Biochemist: The target is a PARP-type domain-containing protein from Aspergillus.

Target sequence: MPSYRLEQASTGRAGCQNKECKDEKVKIAKGELRLGTWVDTERIQAFFWRHWGCVTPRIIASLNENLGDDDEKDYEQLDGFEDLTPENQEKVKKALEQGHVDDKEWKGDIEMNRPGKNGFRKRGSKKKTAAAEVCLTITTM

Starting minibinder: QYYPSASEMMWDLMDQFERYAYRNGYEGVLPNNLDREEEEVYYDFMARKGYSPYEARALLAAAQ

The predicted pose of the binder on its target:
Amino acid sequence: MPSYRLEQASTGRAGCQNKECKDEKVKIAKGELRLGTWVDTERIQAFFWRHWGCVTPRIIASLNENLGDDDEKDYEQLDGFEDLTPENQEKVKKALEQGHVDDKEWKGDIEMNRPGKNGFRKRGSKKKTAAAEVCLTITTM
Amino acid sequence: QYYPSASEMMWDLMDQFERYAYRNGYEGVLPNNLDREEEEVYYDFMARKGYSPYEARALLAAAQ
């Protein structure tokens, strides 16, 4: 089970685990609500951070598994929750109750921001590689 | 530090995985959208890079 931490970012230097943020070199701004996933292996002991709007419904479901049933949620068990601003605490509570972050904050496709969905963008049907497609083109002529 | 950051290390590794998967016929894979077969490709890739199954699982969870 992954360990998580919530905080307003202490610097603007951390990267985000969202592929699009990485590709565009977007950092998490100082003071911005972020979620950290703690990795602790023999080689790696680090938090991997993401913008709150990059927290997927799958991650929200994982956070909820730690908290128990709806009426008995103990948000103080979330590492860093008690140190958040009241506004950010309410954002986190709402997301945990509904199973996804607010659509206005979500950075992916809206249809992917719902319980049971996985990822940021709708994925098309599986296809053969571009190399296979190029090969077929060459073969027909 | 010897490596720029854990985040940069992670995304370099995931870029390599995406290219490996593409060469093996799996287009459009991301850590958070893998099906079961693509997960097996991910674990094969990570083993080839010298990561234990435990490390591979932990890094996948962090990248989702």
């Amino acid at each position: 089970m992954p360990s998580y931490r919530l905080e307003q970012a202490s610097t603007g230097r951390a990267g985000c685990q969202n592929k699009e943020c990485k590709d565009e070199k977007v950092k998490i701004a100082k003071g911005e609500l972020r979620l950290g996933t703690w990795v602790d292996t023999e080689r790696i002991q680090a938090f991997f951070w993401r913008h709150w709007g990059c927290v997927t419904p799958r991650i929200i479901a994982s956070l909820n598994e730690n908290l128990g049933d709806d009426d008995e949620k103990d948000y103080e068990q979330l590492d860093g929750f008690e140190d958040l601003t009241p506004e950010n605490q309410e954002k986190v509570k709402k997301a945990l109750e509904q199973g996804h972050v607010d659509d206005k904050e979500w950075k992916g496709d809206i249809e992917m921001n719902r319980p049971g969905k996985n990822g940021f963008r709708k994925r098309g049907s599986k296809k053969k590689t571009a190399a296979a497609e190029v090969c077929l083109t060459i073969t027909t002529m | 530090q010897y490596y720029p950051s854990a985040s940069e290390m992670m995304w370099d590794l995931m870029d390599q995985f995406e290219r490996y998967a593409y060469r093996n016929g799996y287009e459009g894979v991301l850590p958070n959208n893998l099906d079961r077969e693509e997960e097996e490709v991910y674990y094969d890739f990570m083993a080839r890079k010298g990561y234990s199954p435990y490390e591979a699982r932990a890094l996948l969870a962090a990248a989702q």

Structural biologist: All the structures and outcomes here are computed predictions rather than measurements, so real binding may differ.

Biochemist: Could E18Q, E55L and L59F give the binder a tighter hold?

Structural biologist: No, the predicted hold is far looser, so the starting design remains our reference. There, binder Glu18 and Glu55 form salt bridges with target Lys19 and Arg43, respectively, and binder Leu59 rests against target Ile44. The candidate cannot be placed reliably on the target. Losing the charge pairs may be responsible, but so may the bulkier phenylalanine.

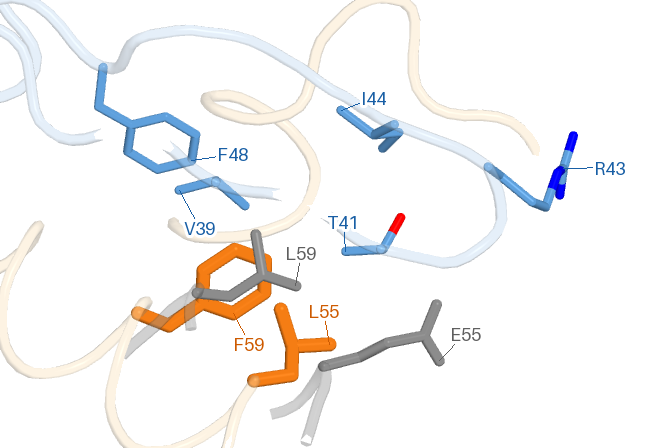
E55L and L59F near target Thr41, Arg43 and Ile44, with old side chains gray, new ones orange and target residues blue. Dashes in these pictures mark polar contacts in a single prediction; the description keeps to bonds found in a majority of the models.

Biochemist: Does combining N33D with Y51F weaken or strengthen the grip?

Structural biologist: It greatly strengthens the predicted grip, and this becomes the reference. In a binder loop, Asp33 keeps the asparagine's backbone hydrogen bond to target Arg123 and adds a salt bridge. Binder Phe51 lies against target Arg43, as the tyrosine does. The new charge pair is a plausible contributor, though contacts along the first helix also shift and neither replacement is tested alone.

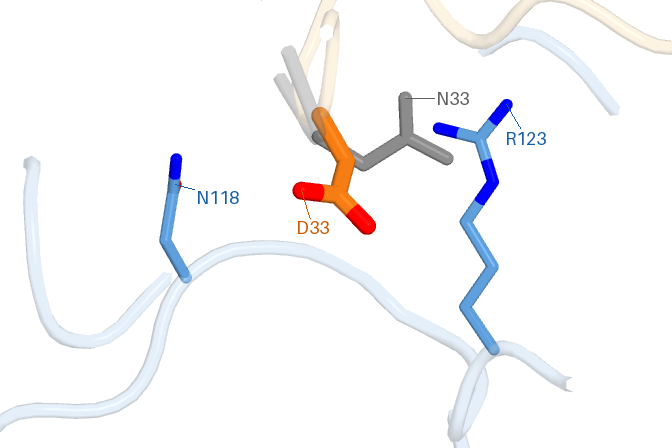
N33D beside target Asn118 and Arg123.

Biochemist: Should the S7E candidate bind worse than the reference?

Structural biologist: Yes, it is predicted to bind worse and is set aside. In the binder's first helix, Ser7 touches target Ala14 and Gly15 and hydrogen-bonds to the Gly15 backbone. Glutamate keeps only the Gly15 interactions. Neighboring binder Glu8 also loses its salt bridge to target Lys27, so perhaps the adjacent acids interfere with each other.

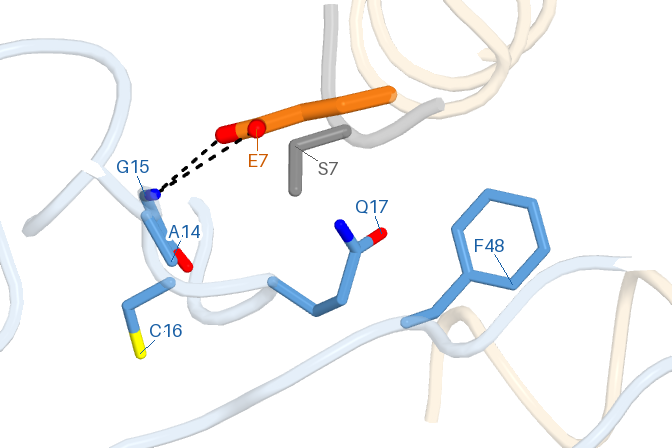
S7E with target Ala14, Gly15 and Gln17.

Biochemist: Could A6W with E55Y tighten the hold?

Structural biologist: No, a far looser hold is expected, and the reference stands. Binder Ala6 sits against target Phe48, while Glu55, in the binder's third helix, hydrogen-bonds to target Thr41 and pairs with Arg43. No dependable arrangement emerges with the aromatic replacements. Crowding at position 6 and lost charge at 55 are both possible causes.

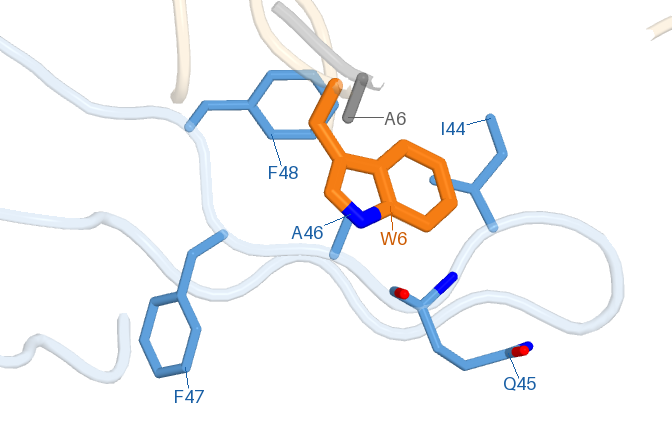
A6W, laid onto the earlier design's pose, near target Ile44, Ala46 and Phe48.

Biochemist: Do A6L, F51Q and A58L weaken or strengthen the grip?

Structural biologist: They weaken it greatly in the prediction and are dropped. In the reference, binder Ala6 meets target Phe48, binder Phe51 meets target Arg43, and binder Ala58 just grazes target Val39 and Thr41. The leucines may need more room than is available, and glutamine gives up an aromatic face, but the candidate's placement is too uncertain to tell.

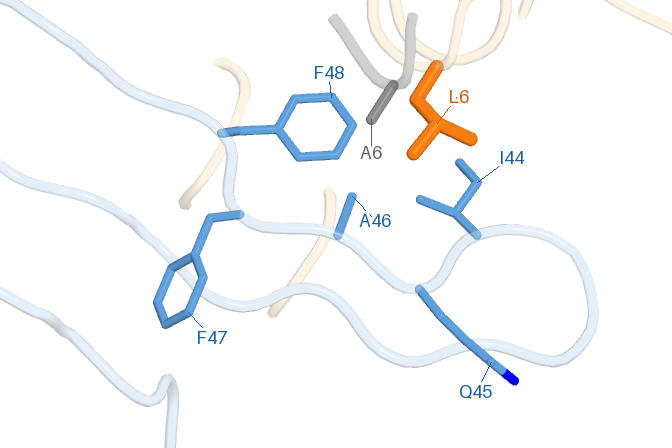
A6L near target Ile44, Ala46 and Phe48.

Biochemist: Should a candidate with S7E, E8A and L30N bind worse than the reference?

Structural biologist: No, it is predicted to bind better, and all three replacements carry forward. Binder Glu7 retains the hydrogen bond to target Gly15, while Ala8 gives up the salt bridge to target Lys27. In the binder loop, Asn30 keeps leucine's contact with target Lys19 but leaves Arg123, and nearby binder Asn32 gains hydrogen bonds to the target backbone at Gln17 and Lys19. Since S7E alone fares worse, its companions appear to matter, perhaps by removing the adjacent acid or settling the loop.

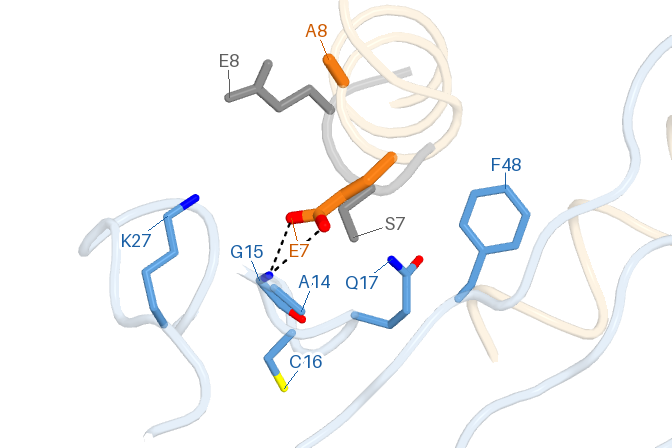
S7E and E8A with target Gly15, Gln17 and Lys27.

Biochemist: Could E37K and E38D give a tighter hold?

Structural biologist: No, the modelled hold is looser, so neither is kept. In the binder's second helix, Glu37 only brushes target Lys128, whereas Glu38 forms a salt bridge with target Arg123. Neither replacement makes a lasting contact. Aspartate keeps the charge but may be too short to reach, and the charge reversal at 37 could also contribute.

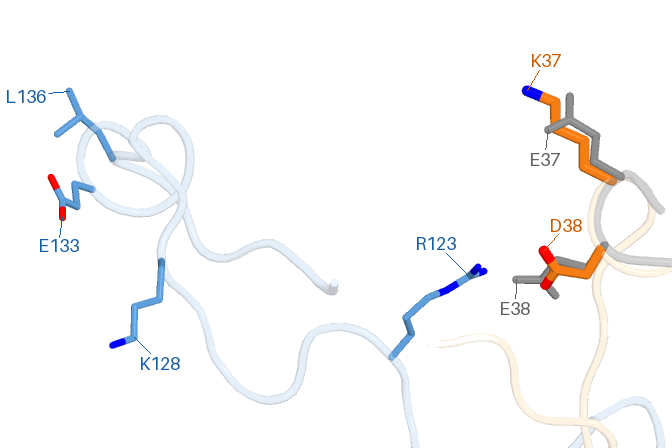
E37K and E38D with target Arg123 and Lys128.

Biochemist: Does W11D weaken or strengthen the grip?

Structural biologist: It strengthens the predicted grip and joins the reference. Trp11, in the binder's first helix, leans on target Lys22. Aspartate preserves that contact and adds a salt bridge, suggesting that this positive patch suits an acid better than a large ring. Elsewhere, binder Glu7 gains a salt bridge to target Lys27, although binder Asp33 loses its bridge to target Arg123 and binder Glu55 its hydrogen bond to target Thr41.

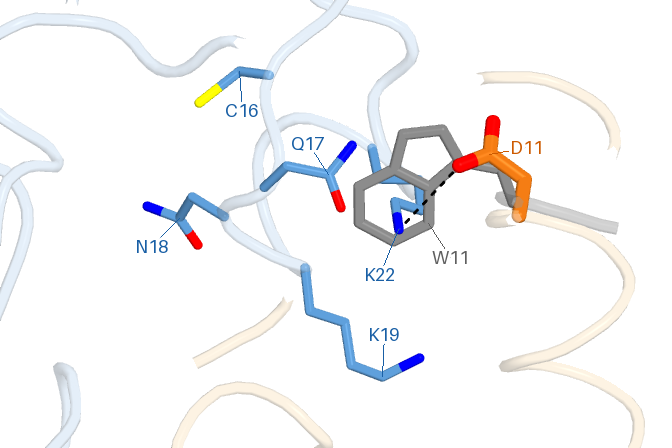
W11D near target Lys19 and Lys22.

Biochemist: Should E7W, D33M and Q64W together bind worse than the reference?

Structural biologist: Yes, far worse by prediction, and the reference stays. Binder Trp7 trades glutamate's bonds to target Gly15 and Lys27 for contact with Lys22. Binder Met33 shifts from target Asn118 toward Arg121 and Arg123. At the binder's end, Trp64 keeps the backbone bond to target Arg50 but loses glutamine's hydrogen bond to Arg58. Binder Tyr54 also lets go of target Asp40 and Thr41, so the cost may be spread widely.

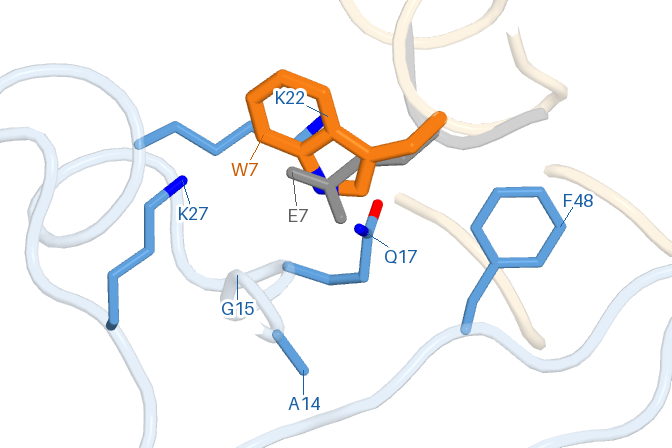
E7W with target Gly15, Lys22 and Lys27.

Biochemist: Could E7W, M10D and A63H tighten the hold?

Structural biologist: No, the computed hold is looser, and none is retained. Binder Trp7 again gives up the salt bridge to target Lys27, though it hydrogen-bonds to Gln17. Binder Asp10 keeps methionine's contact with target Phe48 and pairs with Lys22. Binder His63 bonds to target Gln17 and Arg50, which alanine scarcely reaches, while binder Ala62 loses its bond to that arginine. The added bonds may not repay those losses or the cost of placing a charge against a hydrophobic ring.

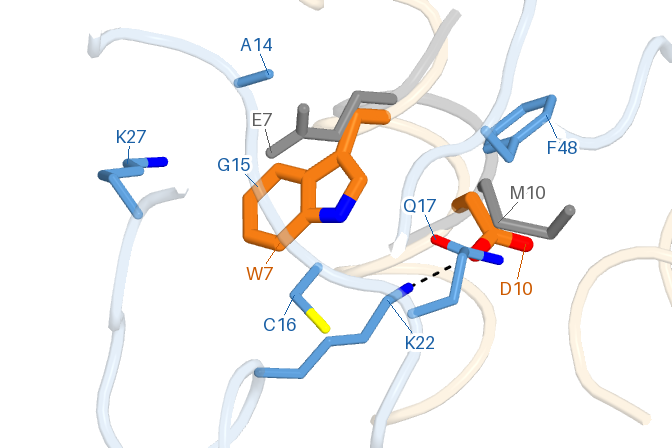
E7W and M10D with target Gln17, Lys22 and Phe48.

Biochemist: What do D11E, R23M and N32L do to the grip?

Structural biologist: They are predicted to weaken it greatly and are discarded. No trustworthy complex emerges. In the reference, binder Asp11 pairs with target Lys22, and binder Arg23 has no steady partner. Binder Asn32 bonds to the target backbone at Gln17 and Lys19 while nestling against Asn18 and Phe120. Leucine's side chain cannot form hydrogen bonds, which makes N32L a suspect, though it is not isolated.

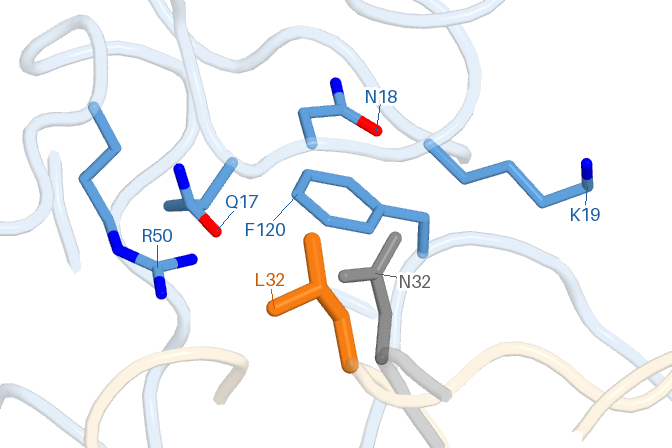
N32L among target Gln17, Asn18, Lys19 and Phe120.

Biochemist: Should the M9K, E38Q and A61L candidate bind worse than the reference?

Structural biologist: Yes, much worse binding is expected, so it is passed over. Binder Lys9 touches target Ile44, as methionine does, and adds a hydrogen bond to the Arg43 backbone. Binder Leu61 makes fuller contact with target Pro2 than alanine does. However, E38Q reduces the salt bridge with target Arg123 to a hydrogen bond, and binder Glu7 and Tyr54 lose interactions too. Those losses plausibly outweigh the gains.

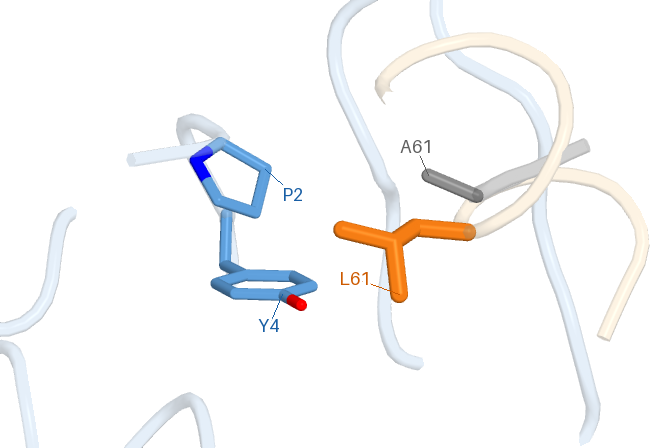
A61L beside target Pro2 and Tyr4.

Biochemist: Could D11E alone give a tighter hold?

Structural biologist: No, the predicted hold stays similar, and the binder keeps Asp11. The longer glutamate pairs with target Lys25 instead of Lys22. Binder Asp33 regains its bridge to target Arg123, while binder Glu7 loses its bridge to target Lys27. Either acid seems able to find a lysine here.

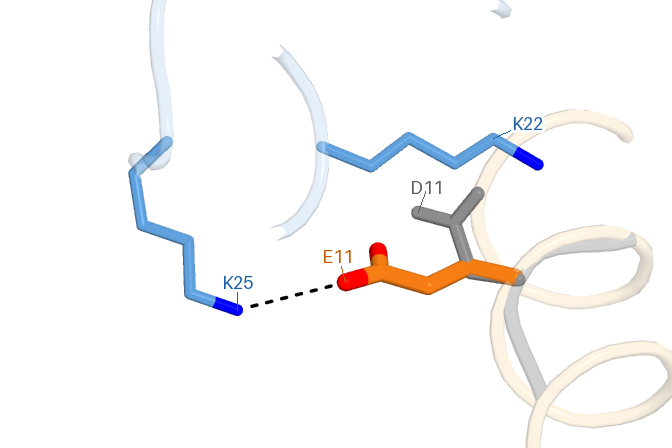
D11E with target Lys22 and Lys25.

Biochemist: Do A6M, N24D and E38Q weaken or strengthen the grip?

Structural biologist: They weaken the modelled grip, leaving the reference unchanged. Binder Met6 extends alanine's contact with target Phe48 to Ile44 and Ala46, so a larger, flexible side chain can fit. Binder position 24 has no steady contact either way. E38Q again exchanges the salt bridge to target Arg123 for a hydrogen bond, a possible cost alongside binder Glu7 losing target Lys27.

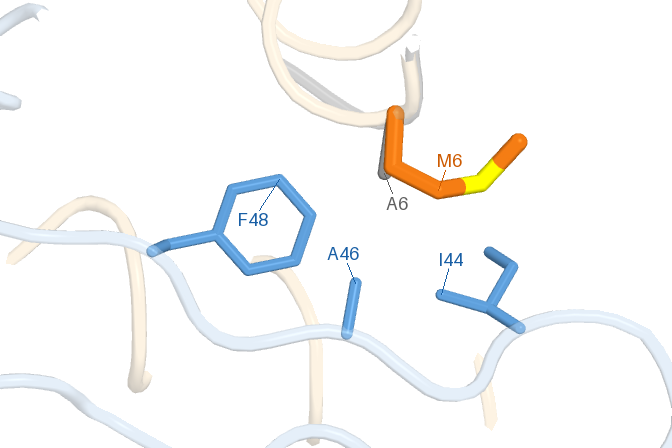
A6M with target Ile44, Ala46 and Phe48.

Biochemist: Should Y26F, E27P and D33Y make binding worse than in the reference?

Structural biologist: Yes, predicted binding is worse, and these loop replacements are left out. Binder Phe26 gains contact with target Lys126, while position 27 remains marginal. Binder Tyr33 keeps aspartate's contact with target Asn118 but not Gly119. Binder Asn32 and Asp35 also lose their interactions with target Phe120 and Arg123, respectively, suggesting a less well seated loop.

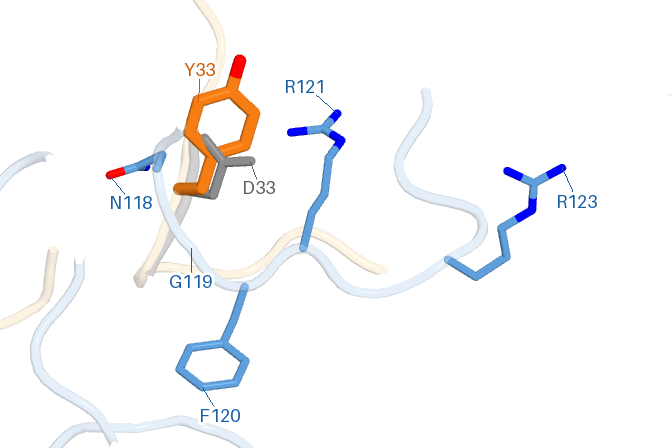
D33Y near target Asn118, Gly119, Phe120 and Arg123.

Biochemist: Could N32L, D33E and A62V tighten the hold?

Structural biologist: No, the expected hold is far looser, and the reference stands. The candidate has no reliable position on the target. N32L again removes the amide from a residue that bonds to the target backbone, and D33E lengthens a side chain beside target Asn118 and Gly119. Binder Ala62 fits against target Thr37 and Phe48, where branched valine might crowd. Their effects cannot be separated.

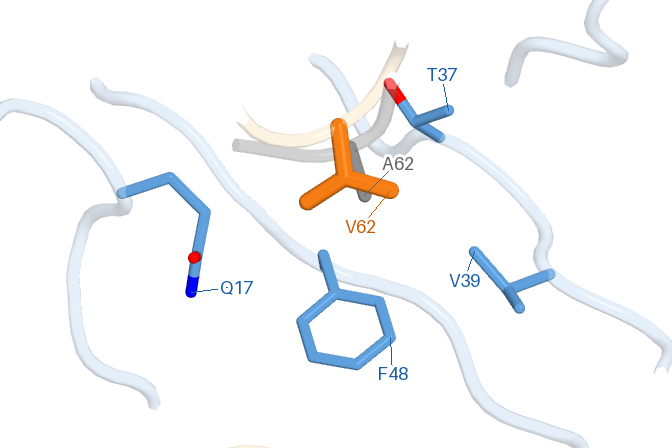
A62V near target Thr37, Val39 and Phe48.

Biochemist: Does D11E with F51I weaken or strengthen the grip?

Structural biologist: It weakens the predicted grip and is not adopted. Binder Glu11 again switches from target Lys22 to Lys25. Binder Ile51 hardly reaches target Arg43, and neighboring binder Gly50 loses its backbone hydrogen bond to that arginine. Because D11E alone changes little, F51I is the likely cause. A flat ring probably supports arginine better than a branched side chain does.

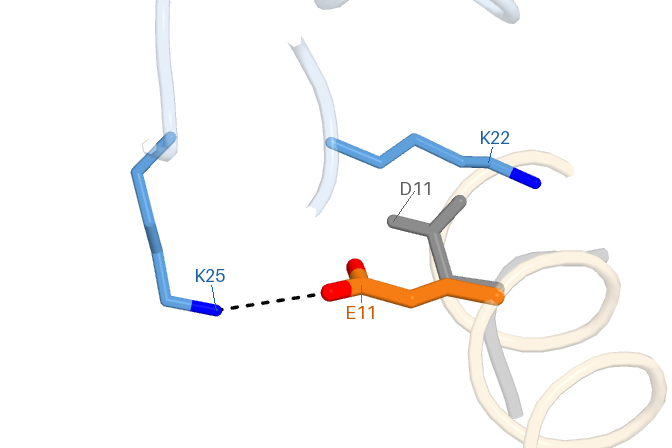
D11E beside target Lys22 and Lys25.

Biochemist: Which design is best overall?

Structural biologist: The one carrying S7E, E8A, W11D, L30N, N33D and Y51F. It is predicted to bind far better than the start, with a confidently modelled interface.

Its sequence: QYYPSAEAMMDDLMDQFERYAYRNGYEGVNPNDLDREEEEVYYDFMARKGFSPYEARALLAAAQ

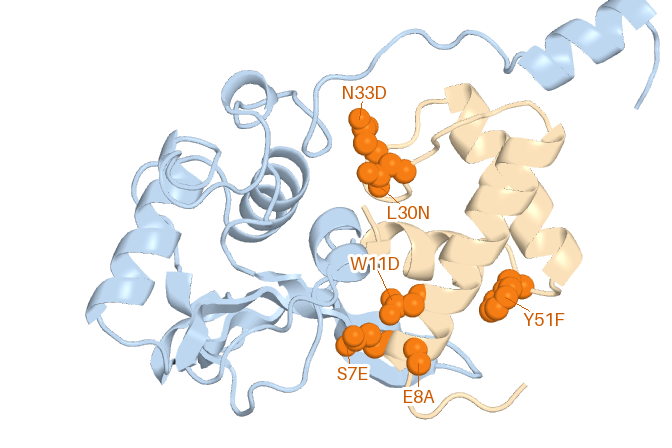
The whole final complex, with the target pale blue, the binder pale orange and side chains that differ from the start as orange spheres.

Biochemist: What does this target want from a binder?

Structural biologist: The predictions favor acids that reach its lysines and arginines. Binder Asp11 pairs with target Lys22, Glu18 with target Lys19, Glu55 with target Arg43, and Asp35 and Glu38 with target Arg123. Position 11 has the clearest support and accepts either acid. Binder Glu7 reaches target Lys27, but its value depends on the surrounding sequence.

They also favor nonpolar binder residues, namely Ala6, Met9, Met10, Leu59 and Ala62, over target Ile44 and Phe48, with an aromatic ring at binder position 51 against target Arg43. Binder Asn32 and Tyr54 hydrogen-bond to the target backbone, and binder Gln64 to target Arg50 and Arg58.

On the binder, the predictions argue against shortening or neutralizing Glu38, putting hydrophobic residues at 32 or 55, removing the ring at 51, and adding bulk at 6, 7, 33 or 62. Most of those cautions come from combined replacements, so they remain inferences about any single position.